Mutants of a minibinder against a HicB-like antitoxin domain protein

The target is the HicB-like antitoxin of toxin-antitoxin system domain-containing protein from Bacteria candidate phyla.

Target sequence: MKKTIKELQFKVIIEQDEDGWYVASVPELEGCYTQGKTVEQVRERIKEVIRLVLETDKTAIKAKLQHPISTPNFLGIEDISIQYA

Starting binder sequence: SEEELNRMNAVSGFLSLAGMTRMPEIRERALEYAARKAQEELGLGPEEARRVAERAAERLKREFEKDPEGRMSKRERNRLAVRIHEEVYRGR

Folding the sequences together gives this model.
């Protein structure tokens, strides 16, 4: 019996710090952070860290399969200005 | 140099994971990945790469234990990981 290959989706937050470095983190997985000079570089590096966790910790895979989509869809993050007194 | 620092950052994610995890299996795999990356990116020999990774992860673990409430931001943790790796690498 063949296993069906499935994709697991994880949210990755990519930020640029004040020194111009990109920082990636994975809110759903503890300890998964990395840095890079470009978005593409940090994207590749964070994928490597995620794979390590999934290859080693089967409970992380099991949890994701039980709750595959935490919804709602991500639409954006905005800076909103508020005047104050 | 900035290029050397970027190559060290290729290792930093694995070192952070090794320092934060409570699971021995994840720690060991993270150290294996960190050592392999250090050989590839920094040109270290296998034994030296492993020693540097172990020392950096142990120092990170001690630093993370000083912050049991998790007050450090993700950015602060990443910067700490890179700084500690650099210190261990230069002192090898």
């Amino acid at each position: 019996m063949k296993k069906t290959i499935k994709e697991l989706q994880f949210k990755v937050i990519i930020e640029q710090d004040e020194d111009g470095w990109y920082v990636a983190s994975v809110p759903e997985l503890e300890g998964c952070y990395t840095q890079g000079k470009t978005v593409e570089q940090v994207r590749e590096r964070i994928k490597e860290v995620i794979r390590l966790v999934l290859e080693t910790d089967k409970t992380a895979i099991k949890a994701k399969l039980q709750h595959p989509i935490s919804t709602p869809n991500f639409l954006g993050i905005e800076d909103i200005s508020i005047q104050y007194a | 140099s900035e290029e050397e620092l970027n190559r060290m950052n290729a290792v930093s994610g694995f070192l952070s994971l090794a320092g934060m995890t409570r699971m021995p299996e994840i720690r060991e795999r993270a150290l294996e990945y960190a050592a392999r990356k250090a050989q590839e990116e920094l040109g270290l020999g296998p034994e030296e790469a492993r020693r540097v990774a172990e020392r950096a992860a142990e120092r990170l673990k001690r630093e993370f234990e000083k912050d049991p409430e998790g007050r450090m931001s993700k950015r602060e943790r990443n910067r700490l990981a890179v700084r500690i790796h650099e210190e261990v690498y230069r002192g090898r």

All structures and binding effects are a model's predictions, presumably reasonable but not measured.

1. The starting binder, the first baseline, receives E to S at position 3 and R to V at position 29. E3 forms a salt bridge with target K37, and R29 forms one with target E55 while lying against L52 and T56. The mutant scores far below the baseline. It cannot be placed reliably on the target, perhaps because two charge pairs are removed.

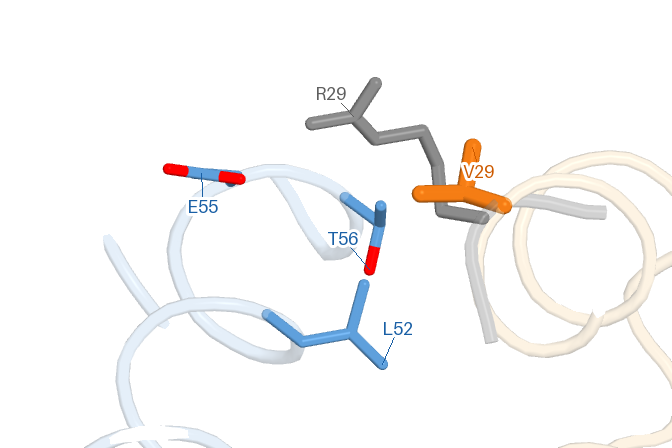
R (gray) to V (orange) at position 29, with target L52, E55 and T56 in blue. Only one of the repeated predictions is pictured each time, with dashes for its possible hydrogen bonds; only those that persist from model to model count as bonds in the text.

2. R to D at position 29 alone replaces the partner of target E55. Binding is predicted to weaken greatly, and no dependable complex emerges. Aspartate probably repels E55 and is too short to cover target L52 and T56.

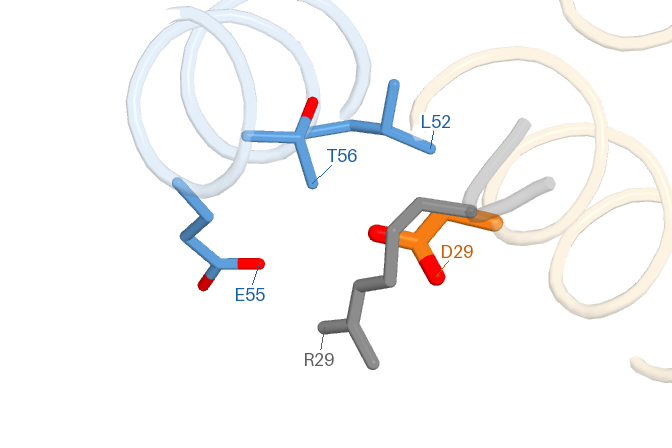
R to D at position 29, with target L52, E55 and T56.

3. L to I at position 17 accompanies E to Q at position 25. L17 rests on target G31, L52 and V53, whereas E25 only grazes T56. This is a much poorer predicted binder, and its placement is uncertain. Isoleucine's branch near the backbone may fit the nonpolar patch badly, although the two mutations are not separated.

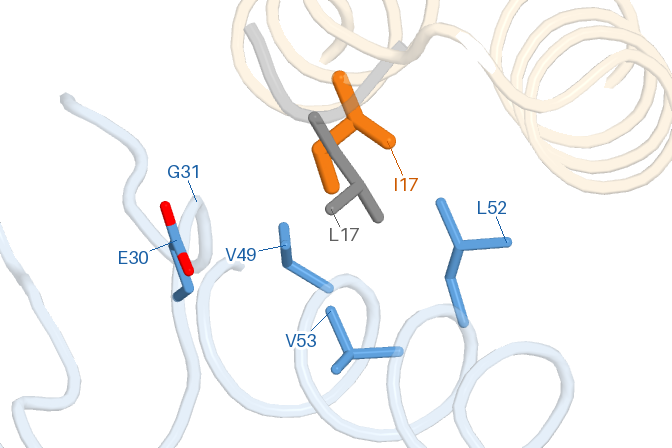
L to I at position 17, with target G31, L52 and V53.

4. G to V at position 13 adds a side chain where helix 1 skims target G31, Y33, T34 and V49. The mutation is predicted to be harmful. Valine meets target T34 and V49, but binder L17 loses target G31 and V53, suggesting that the bulk displaces the helix.

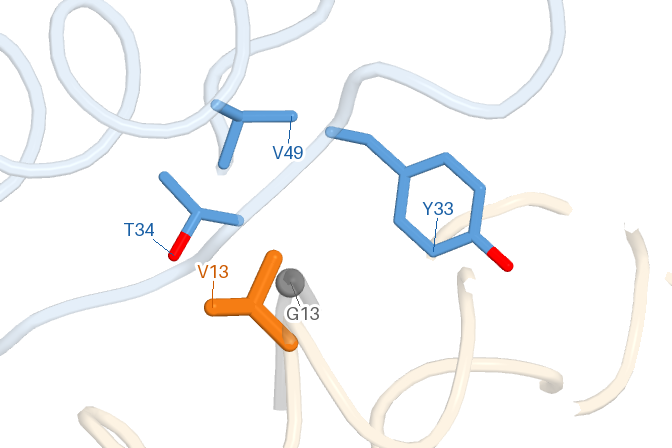
G to V at position 13, with target Y33, T34 and V49.

5. G to S at position 13 puts a small polar group in the same space. The mutant scores below the baseline and has no well-defined bound arrangement. Together with valine, this suggests that there is little room for a side chain.

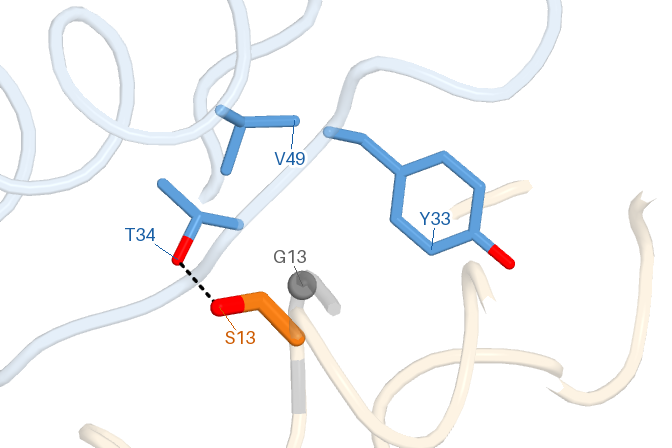
G to S at position 13, with target Y33, T34 and V49.

6. A to E at position 10 and V to S at position 82 alter residues that brush target R45 and Q35, respectively. The mutant is predicted to bind more weakly. E10 forms a salt bridge with R45 and S82 hydrogen-bonds to Q35, but E10 also approaches target E48, whose repulsion may outweigh these gains.

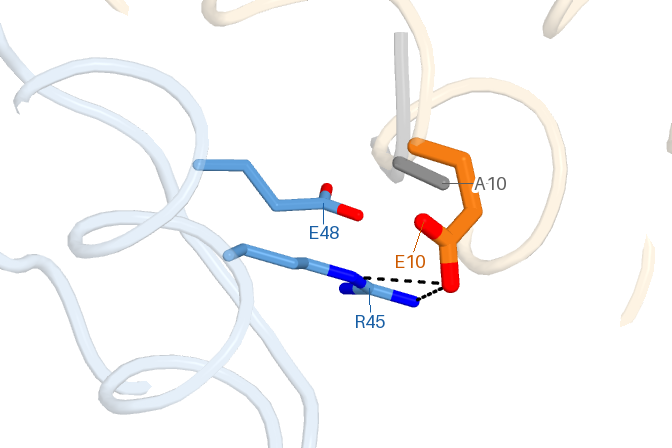
A to E at position 10, with target R45 and E48.

7. Helix 1 receives N to M at position 9 and S to I at position 16. N9 lies against target Q35, and S16 hardly reaches target G31. The pair is predicted to strengthen binding and enters the baseline. M9 keeps Q35 and adds target W21, while I16 meets target Y33. Covering these aromatic rings with nonpolar side chains plausibly helps, though neither mutation can be credited alone.

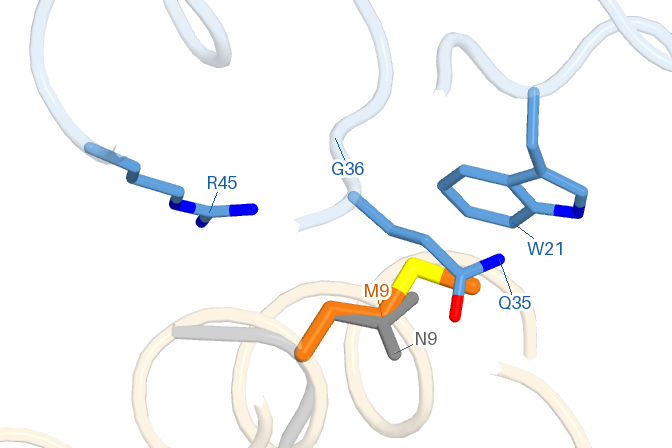
N to M at position 9, with target W21 and Q35.

8. F to M at position 14 is combined with N to D at position 78. F14 sits on target E48, V49 and L52, and N78 on target Q35. Predicted binding is far weaker, with no trustworthy placement. Either losing the broad ring or burying a charge could be responsible.

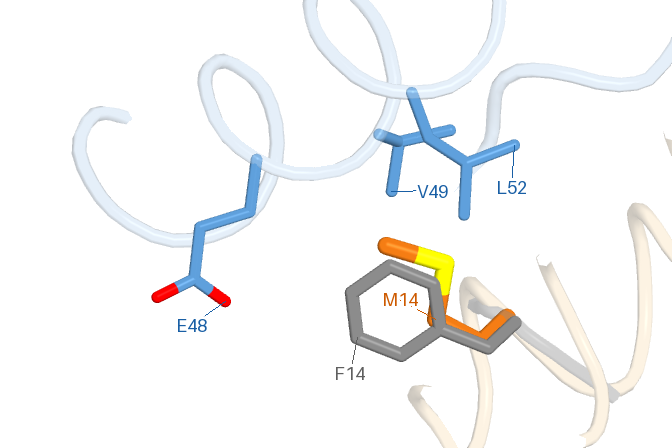
F to M at position 14, with target E48, V49 and L52.

9. N to H at position 78 changes only the helix 4 residue resting on target Q35. The result is a poorer predicted binder. Histidine touches target V23, Y33, T34 and Q35, so lost contact does not explain the decline.

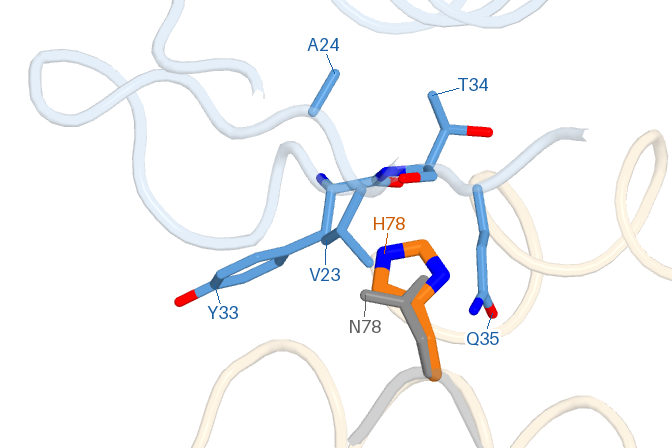
N to H at position 78, with target V23, Y33, T34 and Q35.

10. R to V at position 77 replaces a helix 4 residue in marginal contact with target Y33. The mutation is predicted to be helpful and is kept. Valine settles against that tyrosine, whose ring may suit a compact nonpolar neighbour better than a flexible charged one.

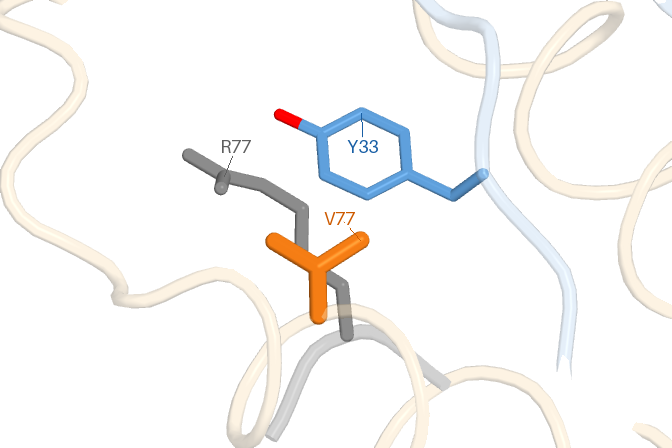
R to V at position 77, with target Y33.

11. N to Q at position 6 comes with R to G at position 22. N6 contacts target W21 and hydrogen-bonds to Q41 and R45, while R22, in a loop, grazes target E30. The mutant scores below the baseline. Q6 leans on target K37 instead, suggesting that the longer amide no longer fits the hydrogen-bond network. G22 remains peripheral.

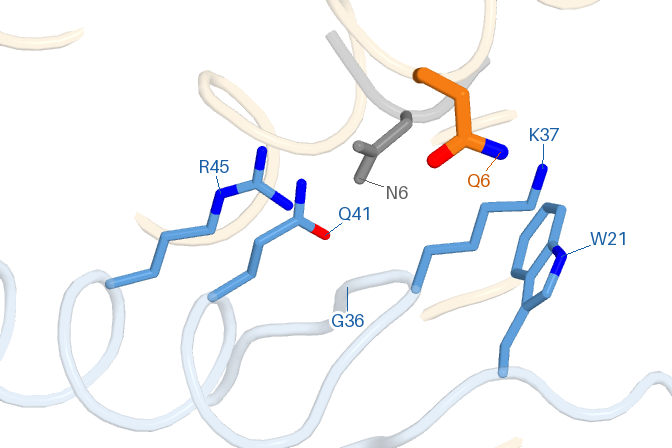
N to Q at position 6, with target W21, K37, Q41 and R45.

12. N to H at position 6 alters the same network, and A to L at position 30 enlarges a residue just touching target L52. This mutant is predicted to bind far more weakly. Its complex is too uncertain to inspect, but lost hydrogen bonds and crowding near L52 are both plausible.

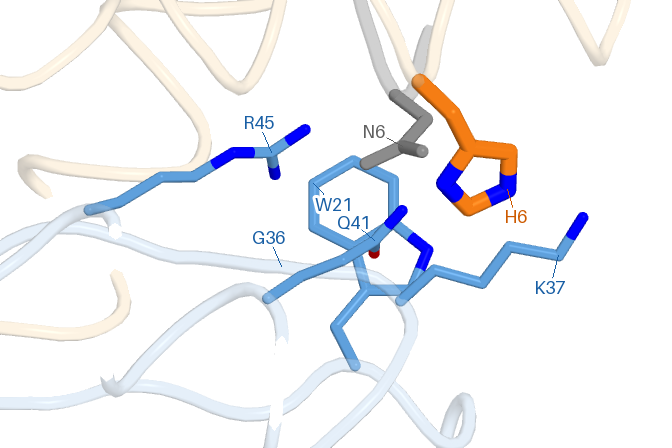
N to H at position 6, with target W21, Q41 and R45.

13. E to W at position 3 is paired with I to H at position 26. E3 forms a salt bridge with target K37, and I26 rests on target T56. The pair is predicted to be very harmful. W3 finds no lasting partner. H26 hydrogen-bonds to the T56 backbone and reaches target D57, but binder M20 and M23 lose target G31 and D57, respectively. The missing charge pair or the disturbed packing may be the cause.

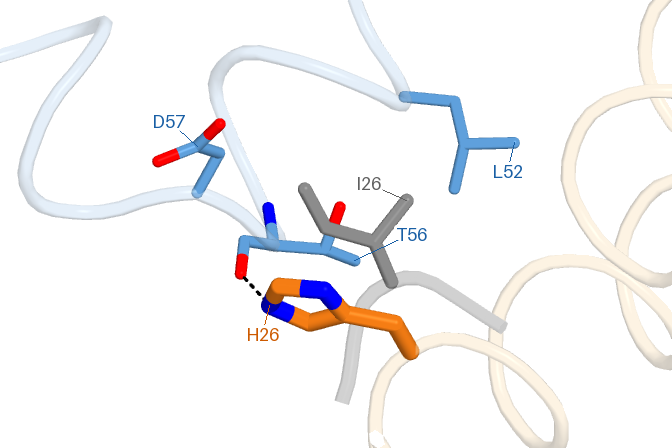
I to H at position 26, with target L52, T56 and D57.

14. The mutations are S to W at position 12 and R to K at position 75. S12 brushes target Q35, and R75 lies along target D17. Binding is predicted to weaken. W12 contacts Q35 and K75 pairs with target E18, but binder V77 leaves target Y33 and binder N78 loses its backbone hydrogen bond to Q35. Helix 4 may be shifted.

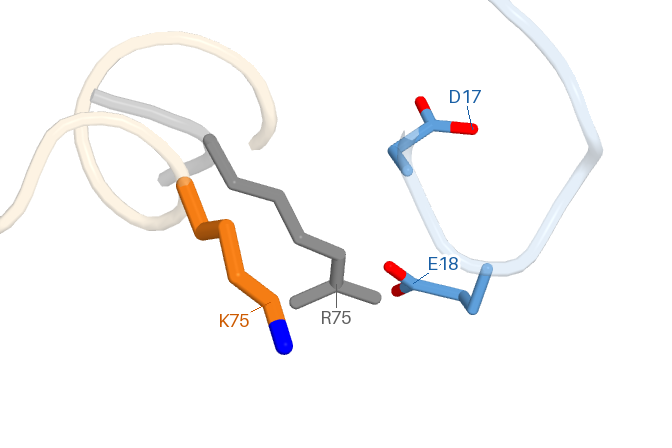
R to K at position 75, with target D17 and E18.

15. R to V at position 29 and R to N at position 79 replace the salt-bridge partners of target E55 and D19, respectively. The mutant scores far below the baseline. V29 still touches target L52 and T56, and N79 only skims target D17 and Q35. Both bridges are gone, which suggests that packing cannot substitute for them.

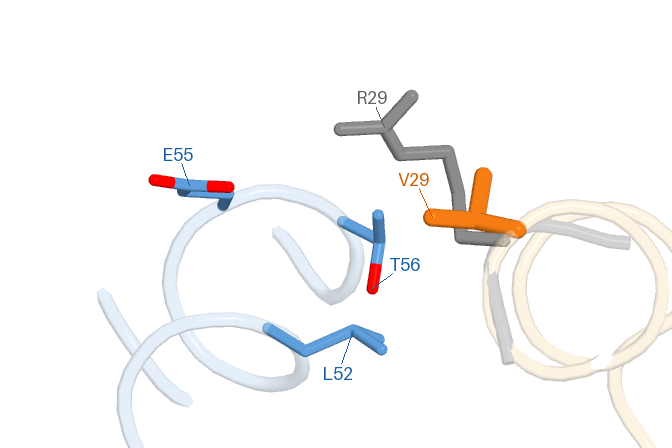
R to V at position 29, with target L52, E55 and T56.

16. L to F at position 5 accompanies S to V at position 12. L5 sits against target W21, and S12 lightly touches target Q35. This is a poorer predicted binder. F5 keeps W21 and V12 has no consistent partner, so the contacts offer little explanation.

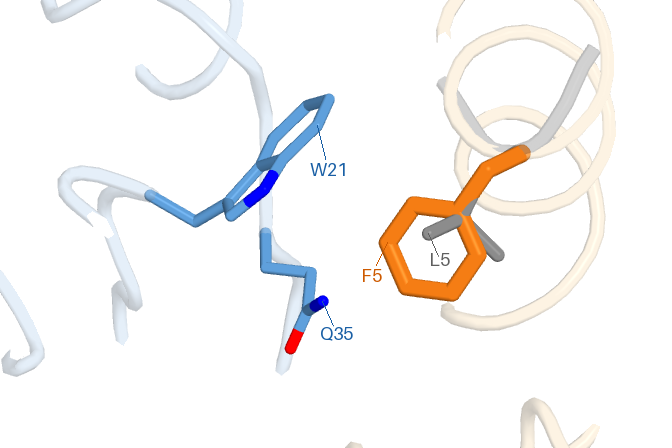
L to F at position 5, with target W21 and Q35.

17. F to V at position 14 is combined with K to R at position 37. F14 covers target E48, V49 and L52, and binder K37 pairs with E48. The mutant is predicted to bind more weakly. R37 preserves the bridge, but V14 retains only L52, and binder Y33 loses its hydrogen bond to target E55. Valine is probably too small for this patch.

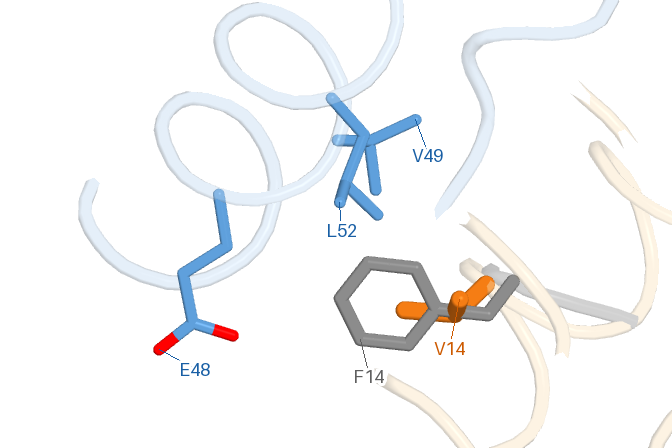
F to V at position 14, with target E48, V49 and L52.

18. I to L at position 26 comes with N to T at position 78. I26 touches target T56, while N78 contacts target V23 and Q35, with a backbone hydrogen bond to the latter. The mutant scores above the baseline and replaces it. L26 reaches target V53 as well as T56, and T78 keeps its packing without the hydrogen bond. Binder M23 and E25 also settle on T56, although binder R29 leaves target L52. A closer fit at the end of this target helix may explain the gain, but neither mutation is tested alone.

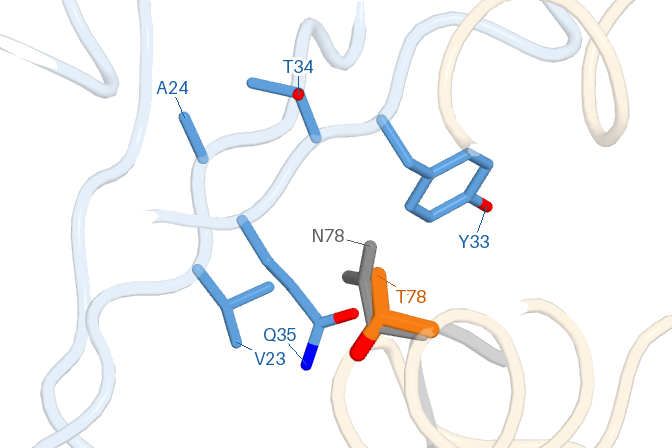
N to T at position 78, with target V23, Y33 and Q35.

The best design is mutant 18, which carries M9, I16, L26, V77 and T78 and is a far better predicted binder than the start.

Final binder sequence: SEEELNRMMAVSGFLILAGMTRMPELRERALEYAARKAQEELGLGPEEARRVAERAAERLKREFEKDPEGRMSKREVTRLAVRIHEEVYRGR

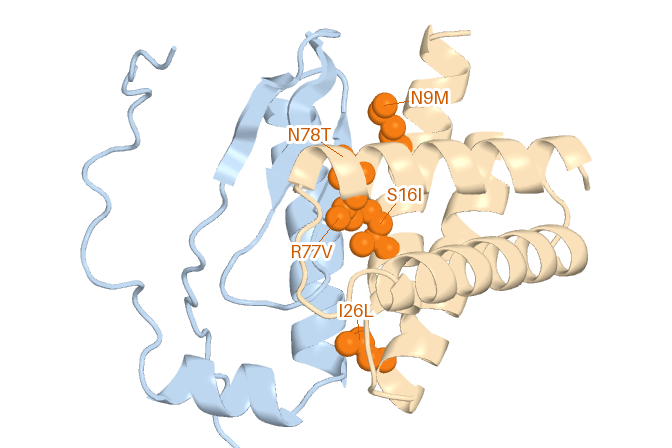
The final complex, with the target pale blue, the binder pale orange and side chains that differ from the start as orange spheres.

The predictions favor nonpolar cover on two target surfaces. On the helix bearing V49, L52, V53 and T56, the binder does best with an aromatic ring at position 14 and leucines at 17 and 26. On the strands bearing W21, V23, Y33 and Q35, it does best with aliphatic or methionine side chains at 5, 9, 16, 20 and 77, and a compact threonine at 78. Many of these preferences rest on paired mutations and remain tentative.

Around these surfaces, the predictions favor asparagine at position 6, hydrogen-bonded to target Q41 and R45, and complementary charges: binder K37 against target E48, and binder R75 and R79 against the acidic target stretch D17 to D19. They also favor keeping binder E3 and R29, although neither is a main contact in the final model. They disfavor a side chain at position 13, aspartate at 29, histidine at 78 and probably an acid near target E48. Added contacts alone do not ensure tighter predicted binding, especially when they displace existing ones.